The target was dihydrofolate reductase from Nocardiaceae.

Target sequence: MSAPREVGLIWAQSSNLKIGEAGRIPWEVPEDMARFKAVTMNHPVIMGRKTWESLPERFRPLPGRRNIVVTRNRSLEAPGAETCGGVDEALALVGDETVWIIGGGEIYRSAMPFATTLHVTEIDVEVPGDTDAPTVEGDWIKKTGDWLTSRVDGRQFRYVEYGKPTQTV

Starting minibinder: MPTLEEVKERLRMYHRMIMMVLPDDPEGGGLREEFLEEFKEAFKLLKELGSEEDRERYQRQLDAIQ

Backbone model:
Amino acid sequence: MSAPREVGLIWAQSSNLKIGEAGRIPWEVPEDMARFKAVTMNHPVIMGRKTWESLPERFRPLPGRRNIVVTRNRSLEAPGAETCGGVDEALALVGDETVWIIGGGEIYRSAMPFATTLHVTEIDVEVPGDTDAPTVEGDWIKKTGDWLTSRVDGRQFRYVEYGKPTQTV
Amino acid sequence: MPTLEEVKERLRMYHRMIMMVLPDDPEGGGLREEFLEEFKEAFKLLKELGSEEDRERYQRQLDAIQ
């Protein structure tokens, strides 16, 4: 099967490279929440079991998006979502559609070899956080947006996009 | 009786669901509208339990989702 047209990873990270997992995000940047929705809406999303279970039951699956949950637990009940055993299987289920990997940390790391774009929000705060952001290494082209100020708590943040140099990697 | 922190957690959860999860259909009257109303009810409790800074912070969140 051909790879998806675009395989994106999307996350937000602190200045000391921590990501939040559902229910444990120490910052609130509503602008980034709205961006997450705008980017992922109407696209398939791939997530790990912990991320799936962190969603309130009333909002599983995430509405308006095809939900795919990566788990090795064959008995996992995920009503409204598809389950599979790995990111490679999840991408095969998606086919050639643009898809977004939405967490958590293990799933980002597993998906990184397949990624064609990364959408990273940098939050200008240091937090103790329990989950490290994935390492971004290699030949990415980085486009860094201007620093913005959140209307809710004055938190500084910016959008950073990574793409591949040749678009054929 | 909820604590201030429990009220804040509810407010953050409702706000996150509206901003990140639910479709933008304010005229639909579905889950989004239900969560907006739940936010407003929790905000009444926040106003009784919280500081002036708390009230200002969550008023800004309410303004973002109305």
């Amino acid at each position: 099967m051909s790879a998806p047209r675009e395989v994106g990873l999307i996350w937000a990270q602190s200045s000391n490279l921590k990501i939040g997992e559902a229910g444990r995000i120490p910052w609130e940047v509503p602008e980034d929440m709205a961006r997450f929705k705008a980017v992922t809406m109407n696209h398939p999303v791939i997530m790990g079991r912990k991320t799936w279970e962190s969603l309130p039951e009333r909002f599983r699956p995430l509405p308006g998006r095809r939900n795919i949950v990566v788990t090795r637990n064959r008995s996992l009940e995920a009503p409204g979502a598809e389950t599979c055993g790995g990111v490679d299987e999840a991408l095969a289920l998606v086919g050639d559609e643009t898809v977004w990997i939405i967490g958590g940390g293990e799933i980002y790391r597993s998906a990184m070899p397949f990624a064609t774009t990364l959408h990273v929000t940098e939050i200008d705060v240091e937090v103790p956080g329990d989950t490290d952001a994935p390492t971004v290494e290699g030949d990415w082209i980085k486009k860094t947006g201007d620093w913005l100020t959140s209307r809710v708590d004055g938190r500084q943040f910016r959008y950073v996009e990574y793409g591949k140099p040749t678009q054929t990697v | 009786m909820p604590t201030l922190e429990e009220v804040k957690e509810r407010l953050r959860m409702y706000h996150r669901m509206i901003m990140m999860v639910l479709p933008d259909d304010p005229e639909g009257g579905g889950l989004r509208e239900e969560f907006l109303e739940e936010f407003k009810e929790a905000f009444k409790l926040l106003k009784e339990l919280g500081s002036e800074e708390d009230r200002e912070r969550y008023q800004r969140q309410l303004d973002a989702i109305q």

All structures and binding effects described here were computed, not measured, and should be read as predictions.

Round 1 made the paired change P23K/D24Q in the loop after the binder's first helix, and the variant ranked lower than the starting design. Binder Pro23 had rested on target Pro63, while binder Asp24 had formed a salt bridge with target Lys37. The variant could not be placed reliably, so its contacts were unknown. Losing proline's rigidity and making the loop more positive beside a lysine could both have hurt. The starting design remained the incumbent, the best so far and the basis for the next change.

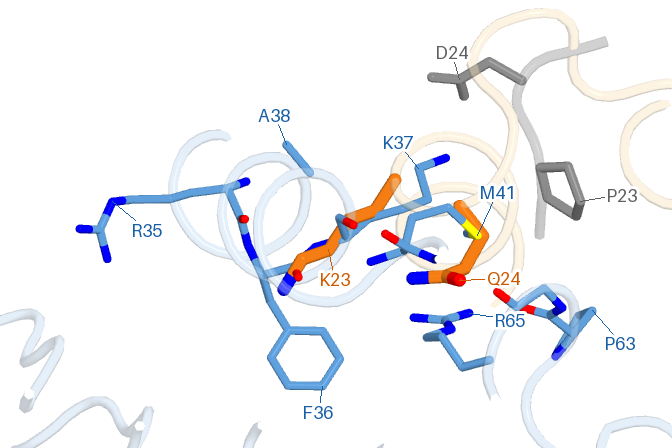
P23K/D24Q is laid onto the earlier design's pose near target Lys37, Met41 and Pro63, with old side chains gray, new ones orange and target residues blue. Here and below, any dashes link polar atoms that lie close in one sampled model; some don't hold up in repeat predictions, and the text doesn't count them.

Round 2 tried E34W in the binder's second helix and came out behind in the prediction. Glu34 had paired with Arg58 in a target loop. No dependable pose showed where the tryptophan went, but a neutral ring cannot replace a salt bridge, which probably accounted for the decline.

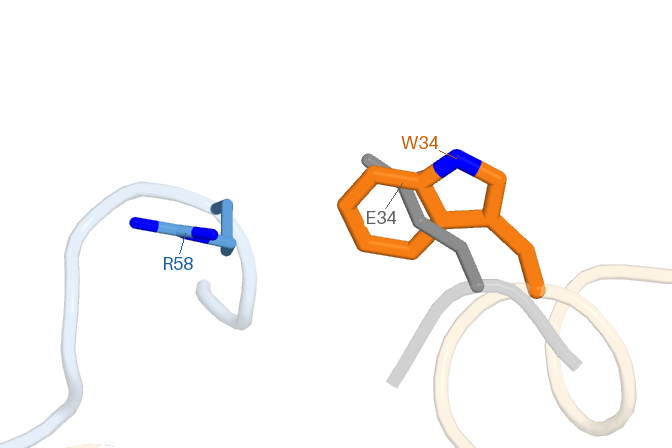
E34W is shown beside target Arg58.

In round 3, E38D, one turn further along that helix, ranked about level with the incumbent and was not kept. Binder Glu38 had also formed a salt bridge with target Arg58. Aspartate retains the charge on a shorter side chain, so the exact reach may have mattered little here, although the model was too uncertain to show whether the bridge survived.

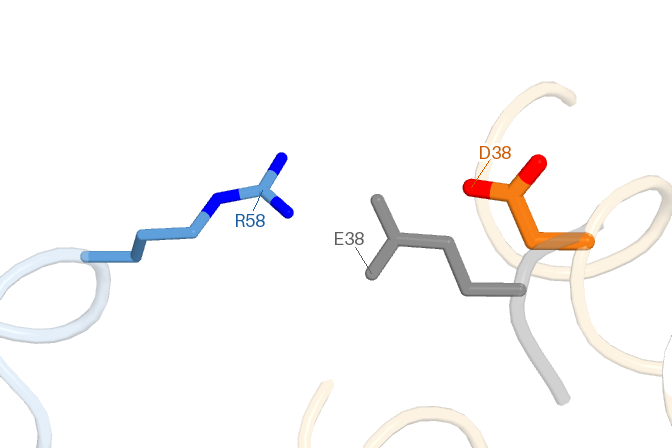
E38D is shown with target Arg58.

Round 4 placed R60L in the binder's third helix, and the prediction was essentially unchanged, so the incumbent stayed. Arg60 had hydrogen-bonded to the backbone of target Arg151 and Val152 and leaned against Val152. Leucine's side chain cannot make those bonds, which suggested that they contributed little or that nonpolar contact made up for them. Its placement was unresolved.

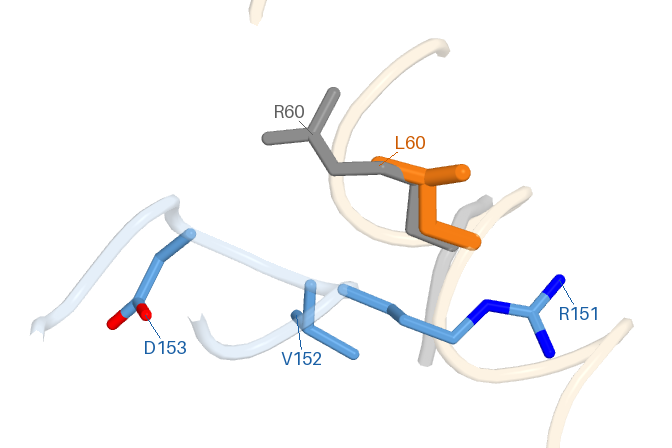
R60L appears alongside target Arg151, Val152 and Asp153.

Round 5 combined E34A/R57E, in the second and third helices, giving what was expected to be a weaker binder. Binder Glu34 had been paired with target Arg58, and binder Arg57 with target Asp153. Alanine removed the first charge, and glutamate reversed the second, potentially setting acid against acid. With no trustworthy pose and both changes made together, the cost could not be divided between them.

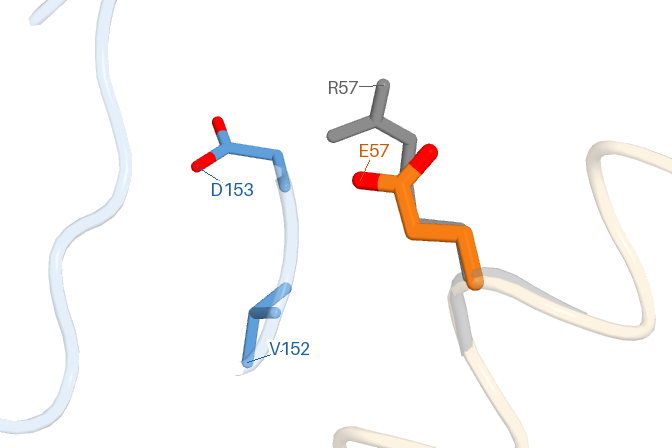
R57E is overlaid on the earlier design's pose near target Val152 and Asp153.

Round 6 introduced M17I in the first helix and came out ahead in the prediction. Binder Met17 had lain against target Pro56 and Phe59. Ile17 touched only Phe59, and binder Leu31 lost its own contact with that ring, so the contacts alone did not explain the gain. One possibility is that isoleucine, still hydrophobic but less flexible, gave up less freedom on binding. M17I was carried forward in the new incumbent.

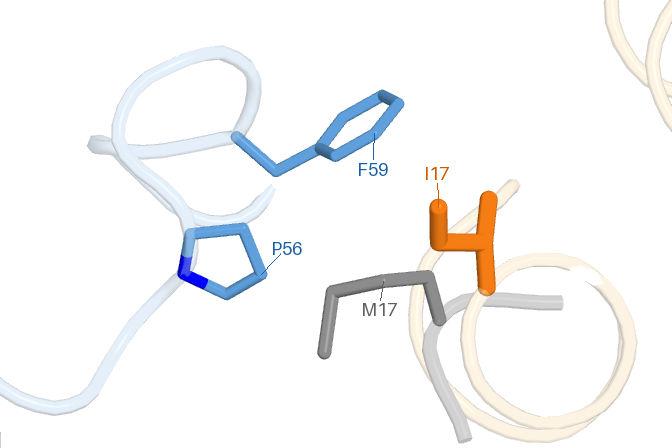
M17I is shown against target Pro56 and Phe59.

With E34F, round 7 ranked far lower than that incumbent. The change removed the carboxylate through which the binder's second helix had engaged target Arg58 at this position, and no reliable arrangement of the complex emerged. Aromatic rings can stack against arginine, but this result and the earlier tryptophan both suggested that the site preferred an opposite charge.

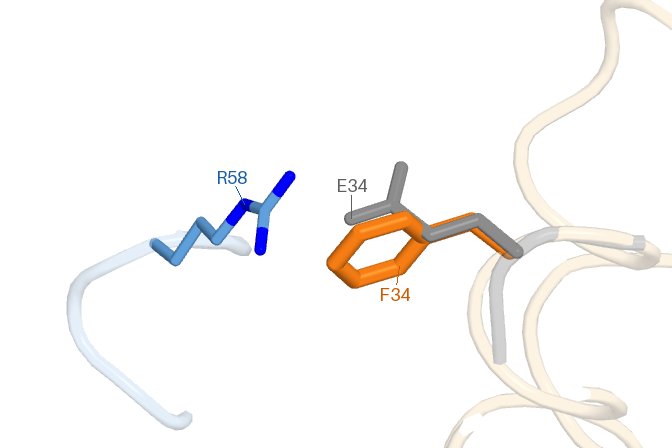
E34F is superimposed on the earlier design's pose beside target Arg58.

Round 8 tested V21A/R57I, which fell behind in the prediction. At the end of the first helix, binder Val21 had nestled among target Phe59, Leu62 and Pro63, with a backbone hydrogen bond to target Arg65. In this incumbent, binder Arg57 bridged to both Glu28 and Asp153 of the target. The new contacts were uncertain, but alanine would fill less of the hydrophobic patch and isoleucine could not pair with the acids. Either loss might have been responsible.

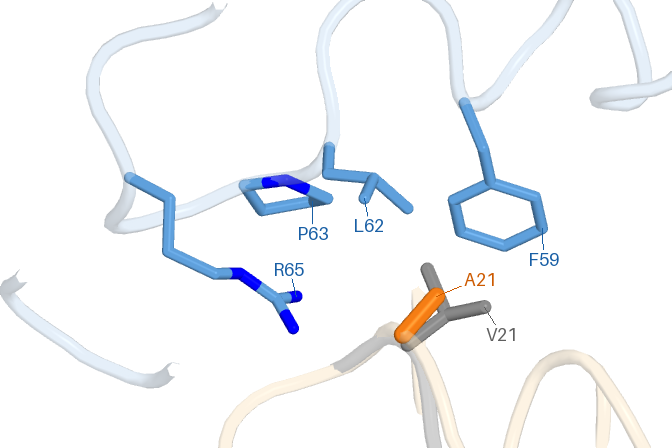
V21A is shown among target Phe59, Leu62, Pro63 and Arg65.

The round 9 variant, P23F/R57L, was expected to be a much weaker binder. Pro23 in the binder's loop had contacted target Met41 and Pro63, and binder Arg57 had held its salt bridges to target Glu28 and Asp153. Neither replacement could be located with confidence. Phenylalanine may have crowded or loosened the loop, while leucine again removed the positive charge, but the pairing left their separate effects unknown.

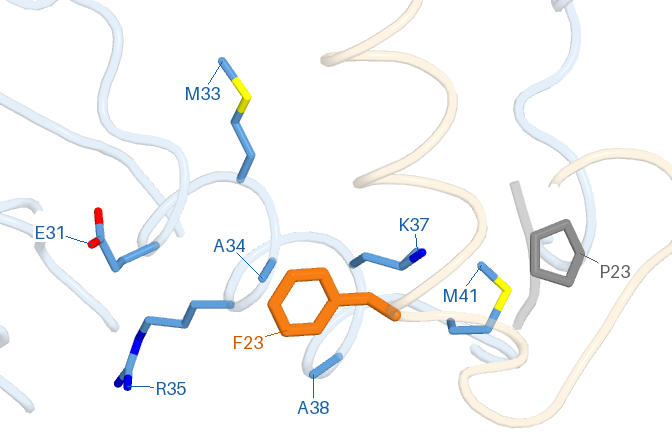
P23F is laid onto the earlier design's pose near target Ala34, Lys37, Ala38 and Met41.

Round 10 made A64R near the end of the third helix and ranked far lower. Binder Ala64 had only grazed target Arg151. The variant had no well-defined pose, but a long, positive side chain next to another arginine could plausibly have caused repulsion, crowding or both.

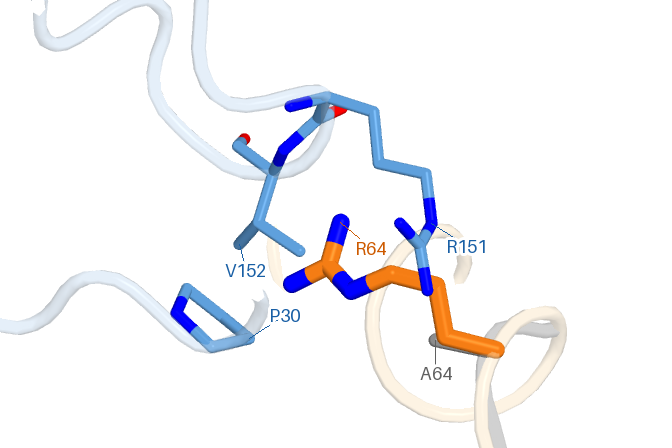
A64R is overlaid on the earlier design's pose with target Pro30, Arg151 and Val152.

In round 11, I18K/M19E in the first helix came out far behind in the prediction. Binder Ile18 had made a backbone hydrogen bond to target Lys37, and binder Met19 had covered target Pro30 and Met33. Although the new contacts could not be established, glutamate would be costly to bury on that nonpolar surface, and the added lysine might repel target Lys37. The round did not isolate either effect.

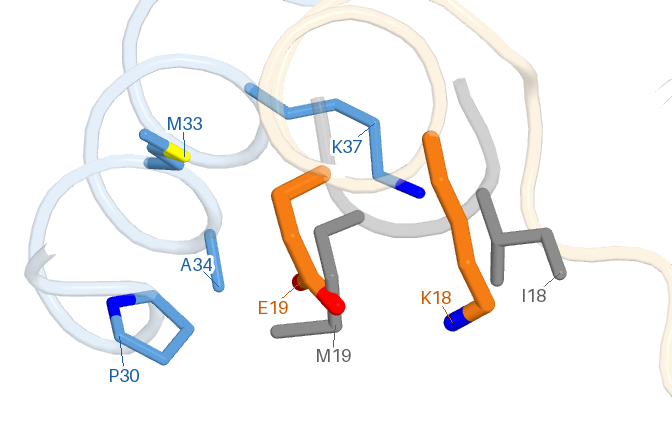
I18K/M19E is shown with target Pro30, Met33, Ala34 and Lys37.

Round 12 paired R16Q/E34D, across the first and second helices, and ranked far below the incumbent. Binder Arg16 had made only marginal contact with target Met33, whereas binder Glu34 had its salt bridge to target Arg58. Aspartate may have been too short to reach, or Arg16 may have helped stabilize the binder itself. The variant's pose was uncertain, and the old contacts did not clearly explain so large a drop.

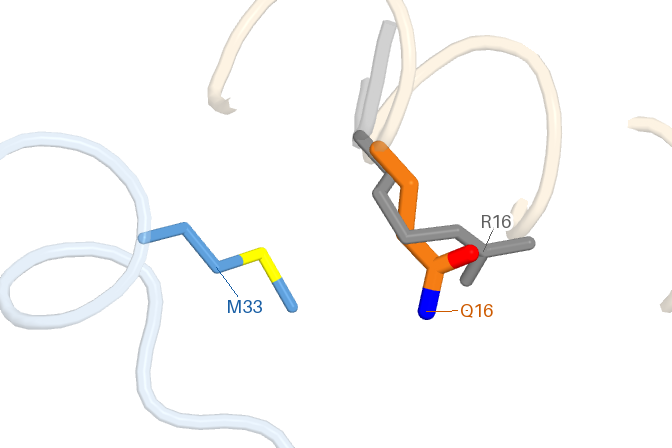
R16Q appears next to target Met33.

Round 13 made M19K alone, and the result was expected to be a far weaker binder. The methionine's packing against target Pro30 and Met33 gave way to a complex that could not be modeled reliably. Lysine is similarly long and flexible, so its charged tip was the likely problem on this hydrophobic stretch of target helix.

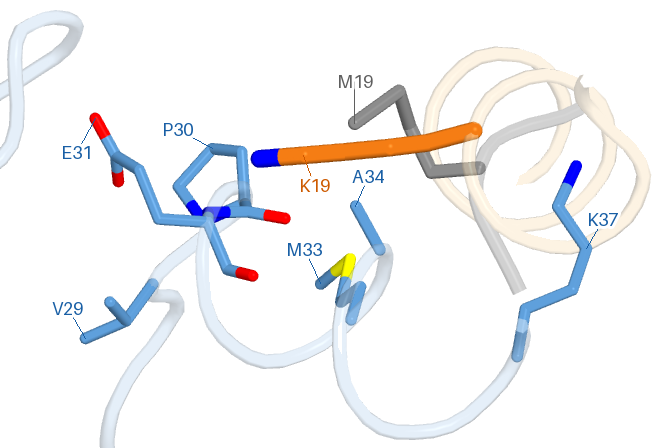
M19K is superimposed on the earlier design's pose near target Pro30, Met33, Ala34 and Lys37.

R12D, the first-helix change of round 14, finished far behind in the prediction. Binder Arg12 lay against target Glu28 in the incumbent and had formed a salt bridge with it in the starting design. Aspartate's position was not settled, but it would offer less packing surface and bring a negative charge toward an acid, a likely source of the penalty.

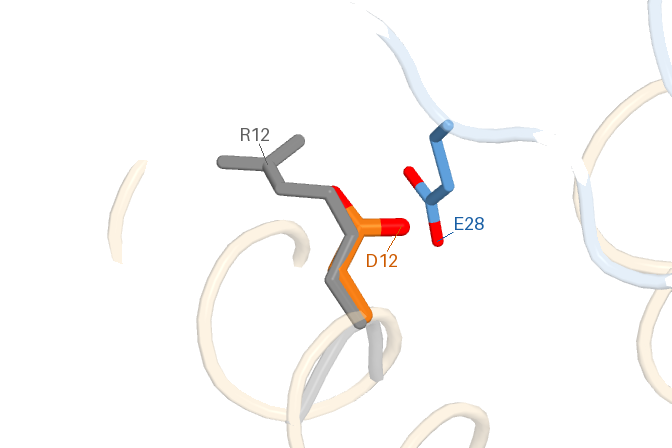
R12D is laid onto the earlier design's pose beside target Glu28.

Round 15 tried I17T, which ranked lower. Binder Ile17 had packed against target Phe59, and no dependable contacts were available for its replacement. Threonine shares isoleucine's branching near the backbone but is smaller and polar. Branching alone therefore seemed insufficient, and the aromatic ring probably needed a more hydrophobic partner.

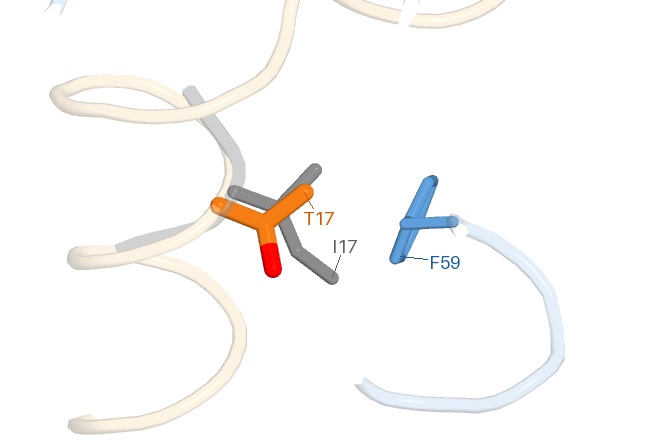
I17T is shown beside target Phe59.

Round 16 introduced A64V in the third helix and came out far ahead in the prediction. Where alanine had scarcely reached target Arg151, binder Val64 packed against it. Arginine offers a hydrocarbon stem as well as a charged tip, and a compact nonpolar residue could use that surface without the repulsion or bulk suspected for A64R. The new incumbent carried M17I/A64V.

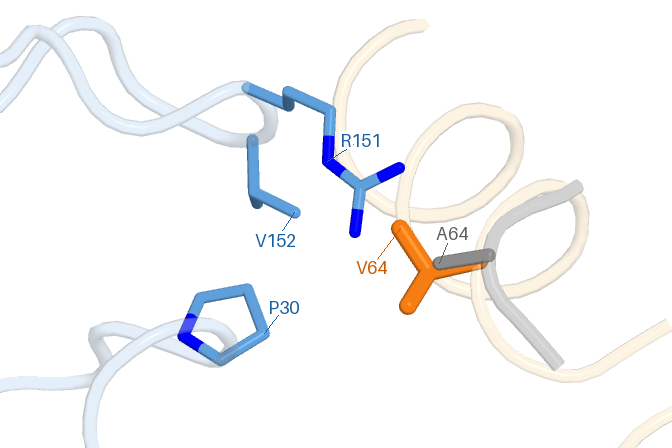
A64V is shown with target Pro30, Arg151 and Val152.

In round 17, M19I ranked far lower than the updated incumbent. Binder Met19 had contacted target Pro30 and Met33 and made a backbone hydrogen bond to target Lys37. Ile19 kept that bond and the Met33 contact but touched target Ala34 in place of Pro30. Neighboring binder Met20 also lost its backbone hydrogen bond to target Arg65. Hydrophobicity was apparently not enough here: methionine's unbranched reach seemed to suit the surface and keep the adjacent backbone in position.

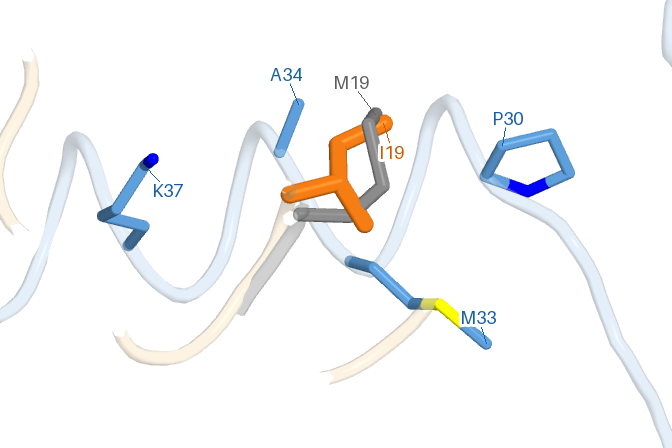
M19I appears among target Pro30, Met33, Ala34 and Lys37.

Round 18 combined V21I/Q61M, in the first and third helices, and was expected to yield a stronger binder. Binder Ile21 retained valine's contacts with target Phe59, Leu62 and Pro63 and the backbone bond to target Arg65. It also reached target Pro56, as binder Met13 now did. Binder Met61 gave up glutamine's hydrogen bond to target Glu28 while staying against target Val152. Fuller nonpolar packing was a plausible explanation, though neither change could be credited alone. Both were kept.

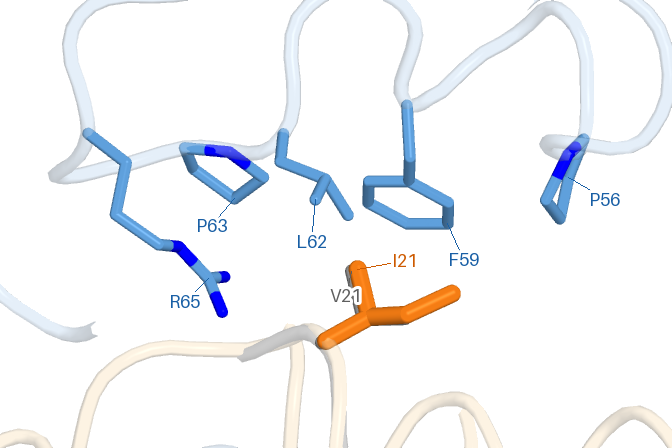
V21I is shown with target Pro56, Phe59, Leu62, Pro63 and Arg65.

The best design overall carried M17I/V21I/Q61M/A64V. It ranked far higher than the starting design, and its interface was predicted with confidence.

Final sequence: MPTLEEVKERLRMYHRIIMMILPDDPEGGGLREEFLEEFKEAFKLLKELGSEEDRERYQRMLDVIQ

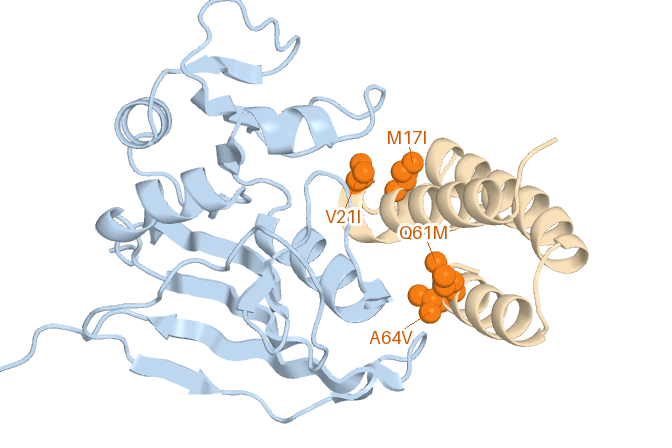
The whole final complex is shown with the target pale blue, the binder pale orange and the side chains that differ from the start as orange spheres.

The predictions favored a binder whose first helix brought closely fitted hydrophobic side chains to the target helix bearing Pro30, Met33 and Phe36 and to the target loop bearing Pro56, Phe59, Leu62 and Pro63. Binder position 19 did best with methionine, and position 17 with isoleucine. Isoleucine also appeared to suit position 21, though that evidence came from a paired change. Binder Met20, never varied, sat on target Met33 and Phe36, and backbone hydrogen bonds tied binder residues 18 to 22 to target Lys37 and Arg65. On the third helix, the clearest preference was for valine at position 64, which in the final model touched both Arg151 and Pro30 of the target. Binder Met61 lay nearby on target Val152.

Around this core, the predictions favored keeping binder Glu34 opposite target Arg58, and binder Arg12 against target Glu28, even though it ended up near the like charge of target Arg24. Binder Pro23, Asp24 and Arg57 also seemed worth retaining, but were only altered alongside other changes. Binder positions 38 and 60 tolerated aspartate and leucine, respectively. The changes to avoid in the binder, by these predictions, were charge or branching at position 19, a small polar residue at 17, an aromatic ring at 34, an acid at 12 and arginine at 64.